User: The target is the putative sulfur carrier protein AF_0554: MITMSRRAESRQIEANEVLDIRGEVCPFTFIETKLKLEEMKSGEILRVIIDHEPAVRDVPRSVEQEGHEVLSVEKVGEKEWSILIKKK

The starting design is a 94-residue minibinder: PITPREERRGKRLVSAAIAALSEREQRRLASNLEEVAREFPTKEERRGLRRSLYRALATGDWREFSRHMRVAARRRPRAAAAVVRVFLTAALNQ

Folding the sequences together gives this model.
């Protein structure tokens, strides 16, 4: 497991779009993420910022079911996560 | 206007309502909420929708949420009805 290498790469990956949905709860976290991805082009990278713990599982699972690729899920603060998603 | 305390309470009540649903029911709710959300195309409109739901659950004042659901029901009548049913049921079971 090369966890440190993957974290360094994900933090240095420049996202094409950023969606800050701190303050939102499920299922609105997934809904806003899905609507944002629909605006984007295939292969673009979206960074989603959340502070709702259940969304840490819900958003990655849901976008993968839609065919997108989750590149990383990182805790970046005490109650803050960053999710990188590559649009299919 | 909703107070910060009412908004936090509303978010907790939404989360509790969802936790009481099976995974299949949660997927159906998310799908119906997505259909409704598409009738509110801007981020600001969707924030207003969410805040009206939080107010309804936290305070029992359903007037604004009902108005939003009537707007959605013009084009999404079944989705709007399904969303109302979930959260009204949750409120009655508190």
């Amino acid at each position: 497991m090369i966890t440190m290498s993957r974290r360094a790469e994900s933090r240095q990956i420049e996202a094409n779009e950023v969606l800050d949905i701190r303050g939102e709860v499920c299922p609105f976290t997934f809904i806003e993420t899905k609507l944002k991805l629909e605006e984007m082009k295939s292969g673009e990278i979206l960074r989603v910022i959340i502070d709702h713990e259940p969304a840490v599982r819900d958003v990655p699972r849901s976008v993968e079911q839609e065919g997108h690729e989750v590149l990383s899920v990182e805790k970046v603060g005490e109650k803050e996560w960053s999710i990188l998603i590559k649009k299919k | 206007p909703i107070t910060p305390r009412e908004e936090r309470r509303g978010k907790r009540l939404v989360s509790a309502a969802i936790a009481a649903l099976s995974e299949r029911e949660q997927r159906r709710l998310a799908s119906n909420l997505e259909e409704v959300a598409r009738e509110f195309p801007t981020k600001e409109e969707r924030r207003g929708l969410r805040r009206s739901l939080y107010r309804a659950l936290a305070t029992g004042d359903w007037r604004e949420f009902s108005r939003h659901m009537r707007v959605a029901a013009r084009r999404r009548p079944r989705a709007a009805a399904a969303v109302v049913r979930v959260f009204l049921t949750a409120a009655l079971n508190q």

What does the site look like?

Expert: The target offers a hydrophobic patch of Val25, Pro27, Phe28, Ile31 and Leu35, bordered by charged residues such as Glu24, Glu32, Lys34 and Glu38. The binder meets it with Lys11 and Ile18 from helix 1, Ala30, Leu33, Glu34 and Arg38 from helix 2, and Arg46 and Arg50 from helix 3. All structures and outcomes here are predicted rather than measured. Each mutant is made from, and compared with, the incumbent, the best design so far.

User: What does R46K do in helix 3?

Expert: Its predicted effect is strongly negative. The binder's Arg46 lies against the target's Leu35 and forms a salt bridge with Glu32, whereas the lysine mutant cannot be placed reliably on the target. Since the charge is kept, arginine's reach or its broad guanidinium group probably matters.

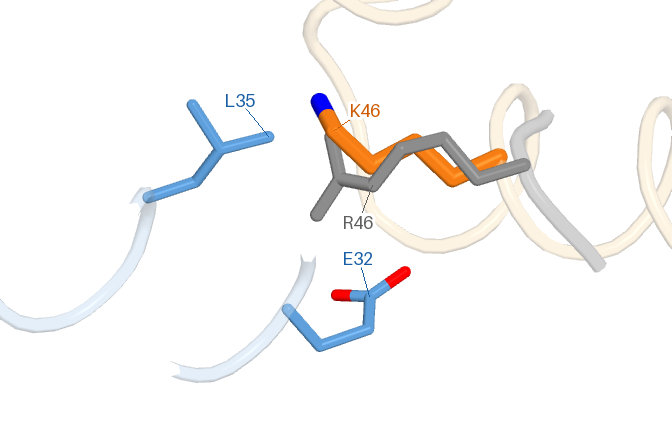
R46K beside target Glu32 and Leu35, with the old side chain in gray, the new one in orange and target residues in blue. Here and below, any dashes link polar atoms that lie close in one sampled model; the discussion ignores those that don't recur across predictions.

User: And K43R, in the same helix?

Expert: The predicted effect is positive, and this mutant becomes the incumbent. Lys43 only grazes the target's Leu19, Asp20 and Glu32, while arginine makes a hydrogen bond to the backbone of Asp20. Arginine is well suited to donating such bonds, though that alone does not establish the cause of the gain.

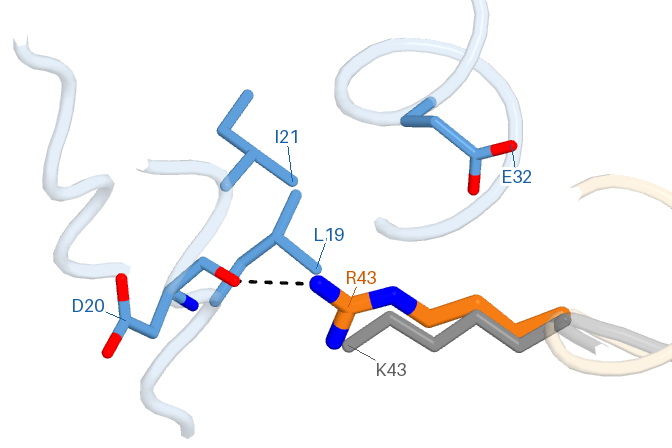
K43R with target Leu19, Asp20, Ile21 and Glu32.

User: How does L33F fare in helix 2?

Expert: It is neutral in the predictions, so Leu33 stays. Leucine rests on the target's Pro27 and Phe28, and phenylalanine on Phe28 and Ile31, with the binder's Tyr54 also reaching Phe28. This looks like an even trade of hydrophobic contacts.

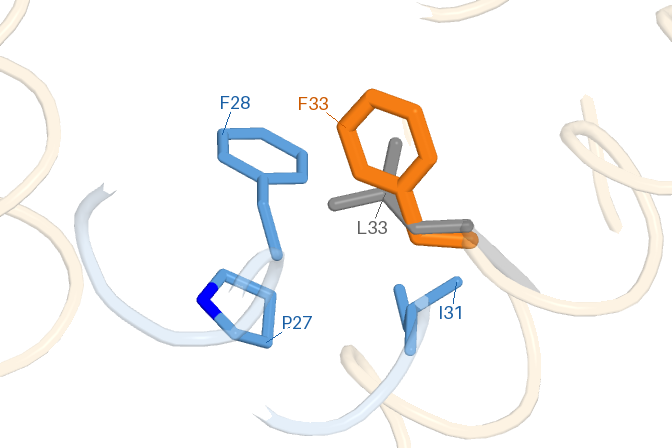
L33F with target Pro27, Phe28 and Ile31.

User: What about E34Q, next door?

Expert: The prediction is a large negative effect. Glutamine replaces Glu34's salt bridge to the target's Lys34 with a hydrogen bond, and removes a negative charge near the target's Glu38. Elsewhere, binder Arg38 loses its packing against target Leu35, while binder Glu23 pairs with target Arg61. The lost bridge and packing may outweigh the gains in this design.

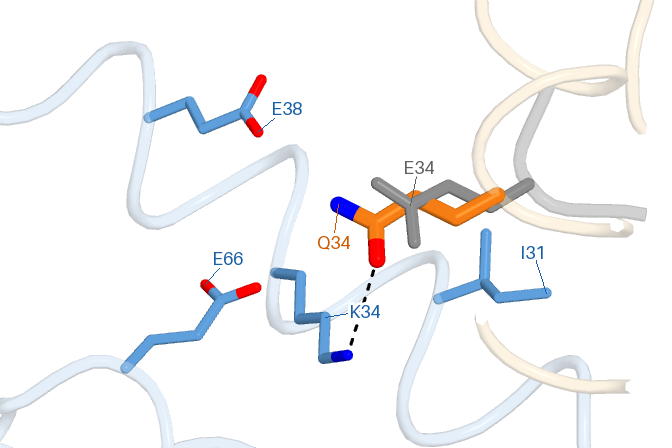
E34Q with target Ile31, Lys34, Glu38 and Glu66.

User: And reversing the charge, with E34K?

Expert: Here the predicted effect is negative, and Glu34 is kept. The new lysine forms salt bridges with the target's Glu38 and Glu66, but gives up the one with the target's Lys34, which it still touches. Binder Leu33, Leu53 and Tyr54 add contacts on the hydrophobic patch, while binder Arg38 moves away from target Lys34 and Leu35. The new pairings apparently do not make up for the original arrangement.

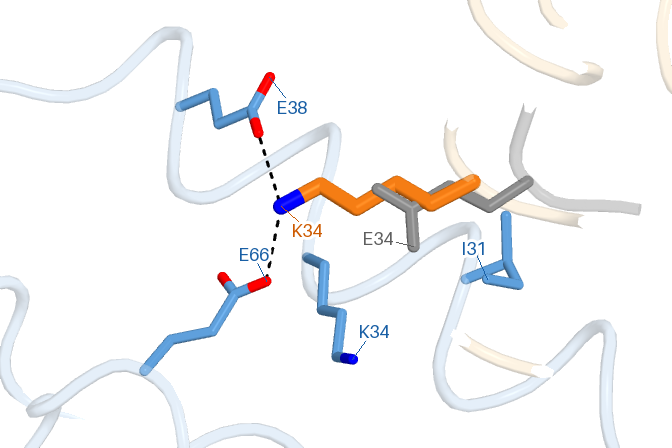
E34K with target Ile31, Lys34, Glu38 and Glu66.

User: What happens with A30K, also in helix 2?

Expert: A30K has a positive predicted effect and joins K43R in the incumbent. Alanine hardly reaches the target's Pro27 and Ile31. Lysine lies along the target's Pro27 and Phe30, forms a salt bridge with Asp58 and donates a hydrogen bond to Ser62, and binder Leu33 gains contact with target Ile31. A long aliphatic stem with a charged tip seems to suit this border between hydrophobic and polar surface.

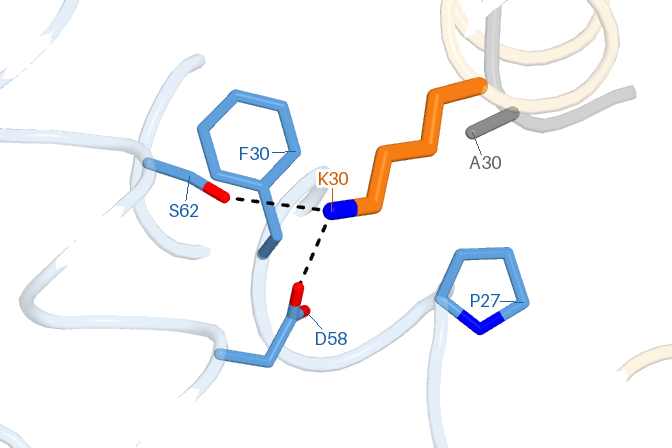
A30K with target Pro27, Phe30, Asp58 and Ser62.

User: What does E34Q do on this incumbent?

Expert: This time the predicted effect is neutral, and Glu34 remains. Glutamine still touches the target's Lys34 without the salt bridge, and no other contacts change. The bridge's value evidently depends on context, perhaps because the binder's Lys30 now gives helix 2 another anchor.

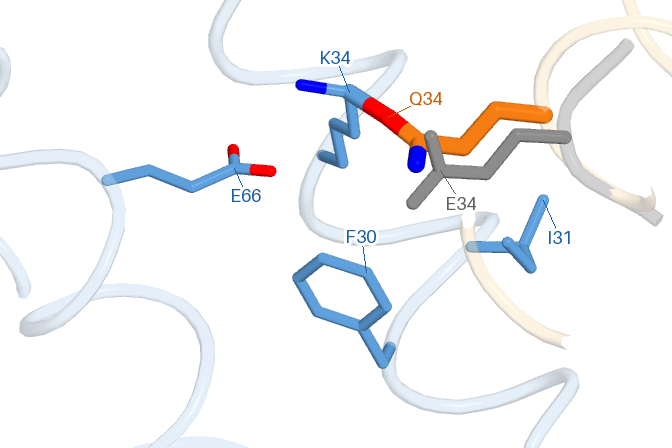
E34Q with target Phe30, Ile31, Lys34 and Glu66.

User: How about S15V, in helix 1?

Expert: The prediction is essentially unchanged, so the mutation is not carried forward. Serine skims the target's Val25 and His52, and valine settles against Val25. That small hydrophobic contact seems to add little.

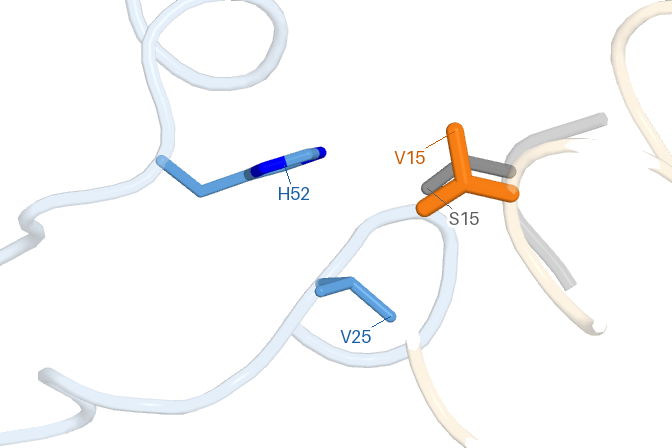
S15V with target Val25 and His52.

User: What comes of R50T, in helix 3?

Expert: A neutral predicted effect, which leaves the incumbent in place. Arg50 forms salt bridges with the target's Glu24 and Glu32 and leans on Phe28, while threonine keeps only the Phe28 contact. The bridges may be worth little overall, as often happens when water competes for charged groups.

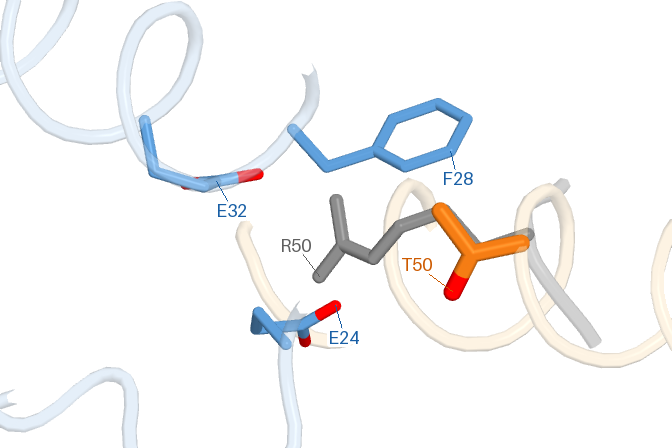
R50T with target Glu24, Phe28 and Glu32.

User: And K30R, back in helix 2?

Expert: The two designs are predicted to be about level, and Lys30 stays. Arginine preserves the contacts with the target's Phe30, Asp58 and Ser62 but leaves Pro27, while binder Glu34 picks up target Ile31. Either long, positively charged side chain appears to serve.

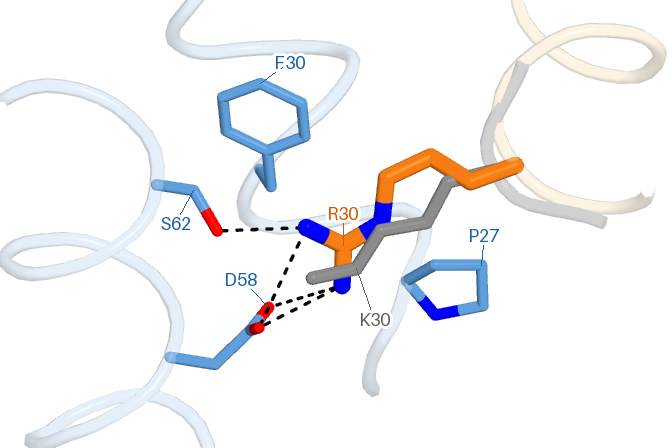
K30R with target Pro27, Phe30, Asp58 and Ser62.

User: What does K11W do in helix 1?

Expert: Its predicted effect is negative, and by a wide margin. Lys11 lies on the target's Val25 and donates a hydrogen bond to the backbone of Gly23. Tryptophan keeps Val25 and bonds to the target's His52 instead, and binder Arg50 loses its hold on target Glu32. Since R50T sheds that bridge harmlessly, the missing Gly23 bond or the ring's bulk is the likelier cause.

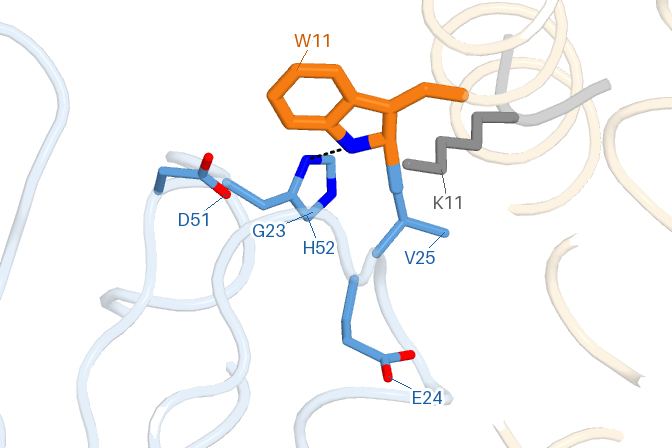
K11W with target Gly23, Glu24, Val25, Asp51 and His52.

User: How does R50H compare?

Expert: It comes out neutral in the predictions and is not adopted. Histidine stays on the target's Phe28 and makes a hydrogen bond to Glu24 in place of arginine's salt bridges, while binder Tyr54 gains contact with target Val25 and Phe28. Every residue tried at position 50 touches Phe28, which may matter more than charge.

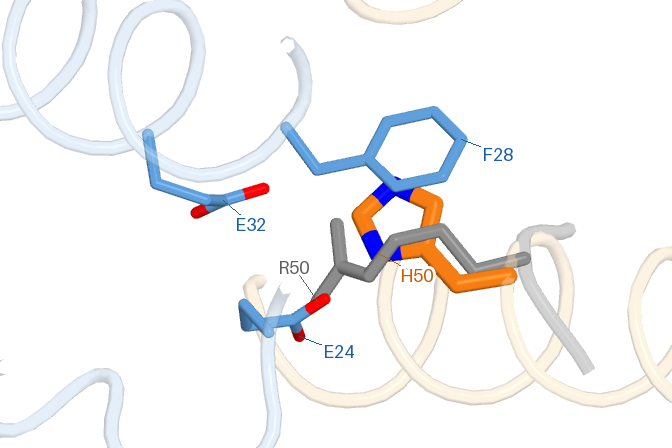
R50H with target Glu24, Phe28 and Glu32.

User: What about K11R?

Expert: The predicted effect is negative. Arginine retains the charge and the contact with the target's Val25, but not the hydrogen bond to Gly23. This suggests that the exact placement of lysine's amino group counts.

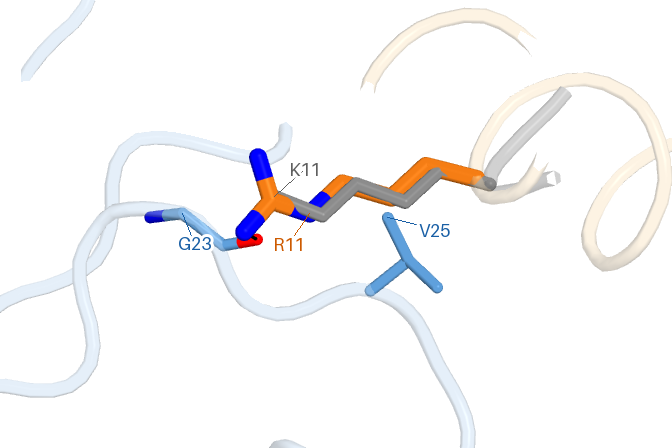
K11R with target Gly23 and Val25.

User: And A37S, in helix 2?

Expert: That mutation has a strongly negative predicted effect. Ala37 only brushes the target's Ile31 and Leu35, and serine makes no lasting contact. The binder also shifts on the target, and its Leu33 loses Ile31. A hydroxyl may be unwelcome beside this hydrophobic surface, or serine may weaken the helix, but such light contacts do not fully explain so large a drop.

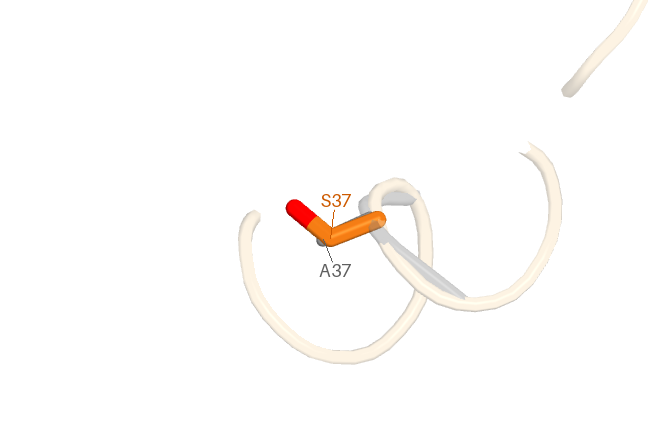
A37S, with the old binder laid onto the new pose and no target residue near enough to draw.

User: What is the outcome for K11M?

Expert: Strongly negative, by prediction. Methionine covers the target's Val25 much as lysine's stem does, but cannot donate a hydrogen bond to Gly23. Binder Arg50 also stops packing against target Glu32. All three replacements for Lys11 keep Val25 and lose Gly23, which points to that backbone bond as the important feature.

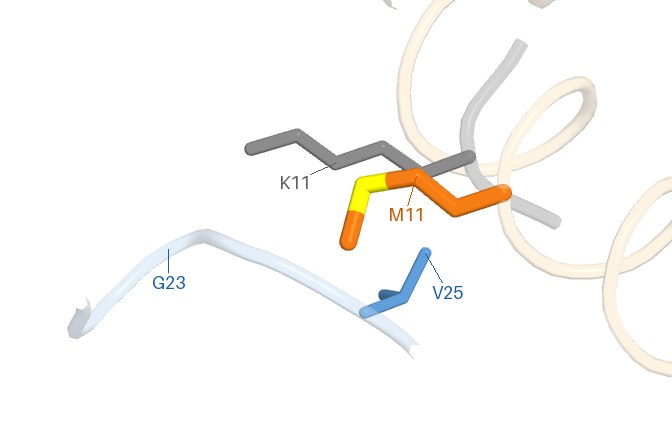
K11M with target Gly23 and Val25.

User: How does L33Y fare?

Expert: The predicted effect is large and negative. Leu33 sits among the target's Pro27, Phe28 and Ile31, and with tyrosine no dependable arrangement of the complex emerges. Phenylalanine is tolerated here, albeit in an earlier incumbent, so the likely trouble is a hydroxyl pushed into a hydrophobic spot.

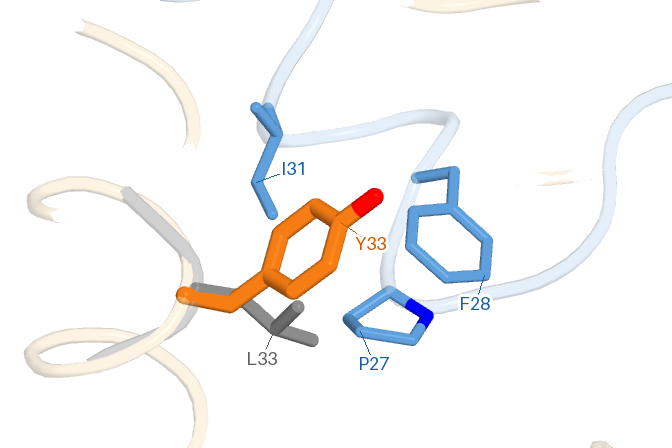
L33Y laid onto the earlier design's pose, with target Pro27, Phe28 and Ile31.

User: What does R43A do?

Expert: It makes no appreciable predicted difference, and Arg43 is retained. Arginine touches the target's Leu19 and bonds to the backbone of Asp20, whereas alanine has no consistent contact. That bond therefore seems dispensable. The earlier gain from K43R may reflect removing lysine, or may depend on the rest of the design; the contacts do not settle it.

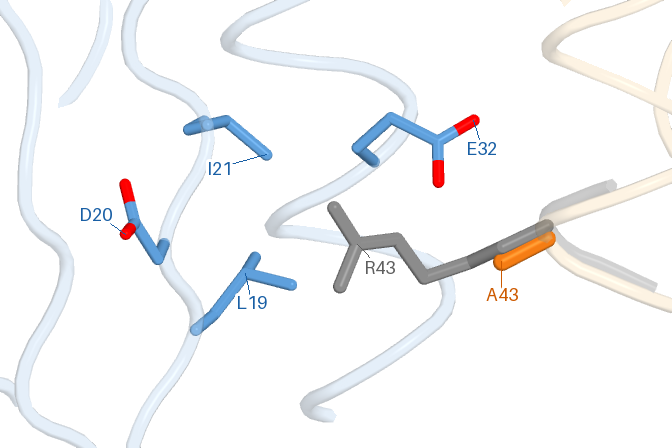
R43A with target Leu19, Asp20, Ile21 and Glu32.

User: And I18F, in helix 1?

Expert: The predicted effect is positive, making this mutant the incumbent. Isoleucine touches only the target's Pro27, while phenylalanine spans Cys26, Pro27 and Asp58. Binder Val14 also gains target Phe28, although binder Lys30 and Arg50 lose packing against target Pro27 and Glu32, respectively. The broader ring plausibly fills this part of the interface better.

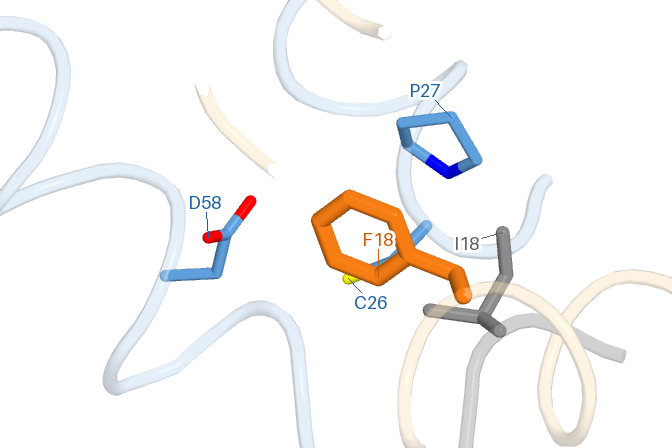
I18F with target Cys26, Pro27 and Asp58.

User: Which design is best overall?

Expert: The one carrying I18F, A30K and K43R, which ranks far above the start and has a confidently predicted interface: PITPREERRGKRLVSAAFAALSEREQRRLKSNLEEVAREFPTREERRGLRRSLYRALATGDWREFSRHMRVAARRRPRAAAAVVRVFLTAALNQ

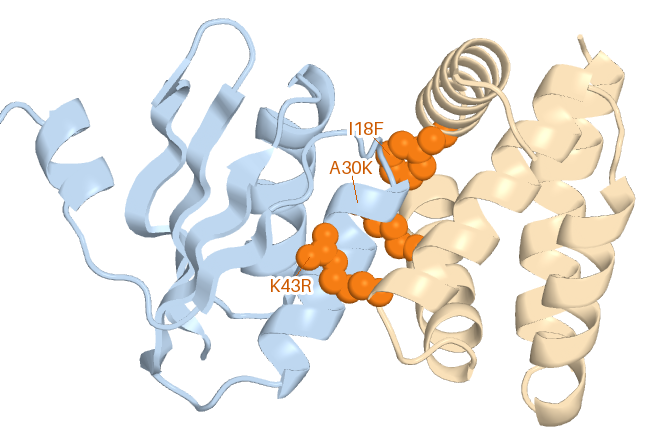
The final complex, with the target in pale blue, the binder in pale orange and the side chains that differ from the start as orange spheres.

User: So what does this target want from a binder?

Expert: The predictions favor a hydrophobic center over the target's Val25, Pro27, Phe28 and Ile31, supplied by the binder's Val14, Phe18, Leu33 and Leu53. An aromatic ring suits position 18, and position 33 takes leucine or phenylalanine.

Around that center, they favor long, positively charged binder side chains: lysine at 11 for the backbone of target Gly23, arginine at 46 for target Glu32 and Leu35, and either one at 30 for target Asp58 and Ser62. Glutamate is the safest choice at binder position 34, opposite the target's Lys34, though glutamine is tolerated once Lys30 is present. Binder positions 15, 43 and 50 are more forgiving.

The predictions disfavor adding a hydroxyl beside the hydrophobic patch, as in L33Y and A37S, reversing the charge at 34, and replacing the binder's Lys11 or Arg46, even with a residue of the same charge.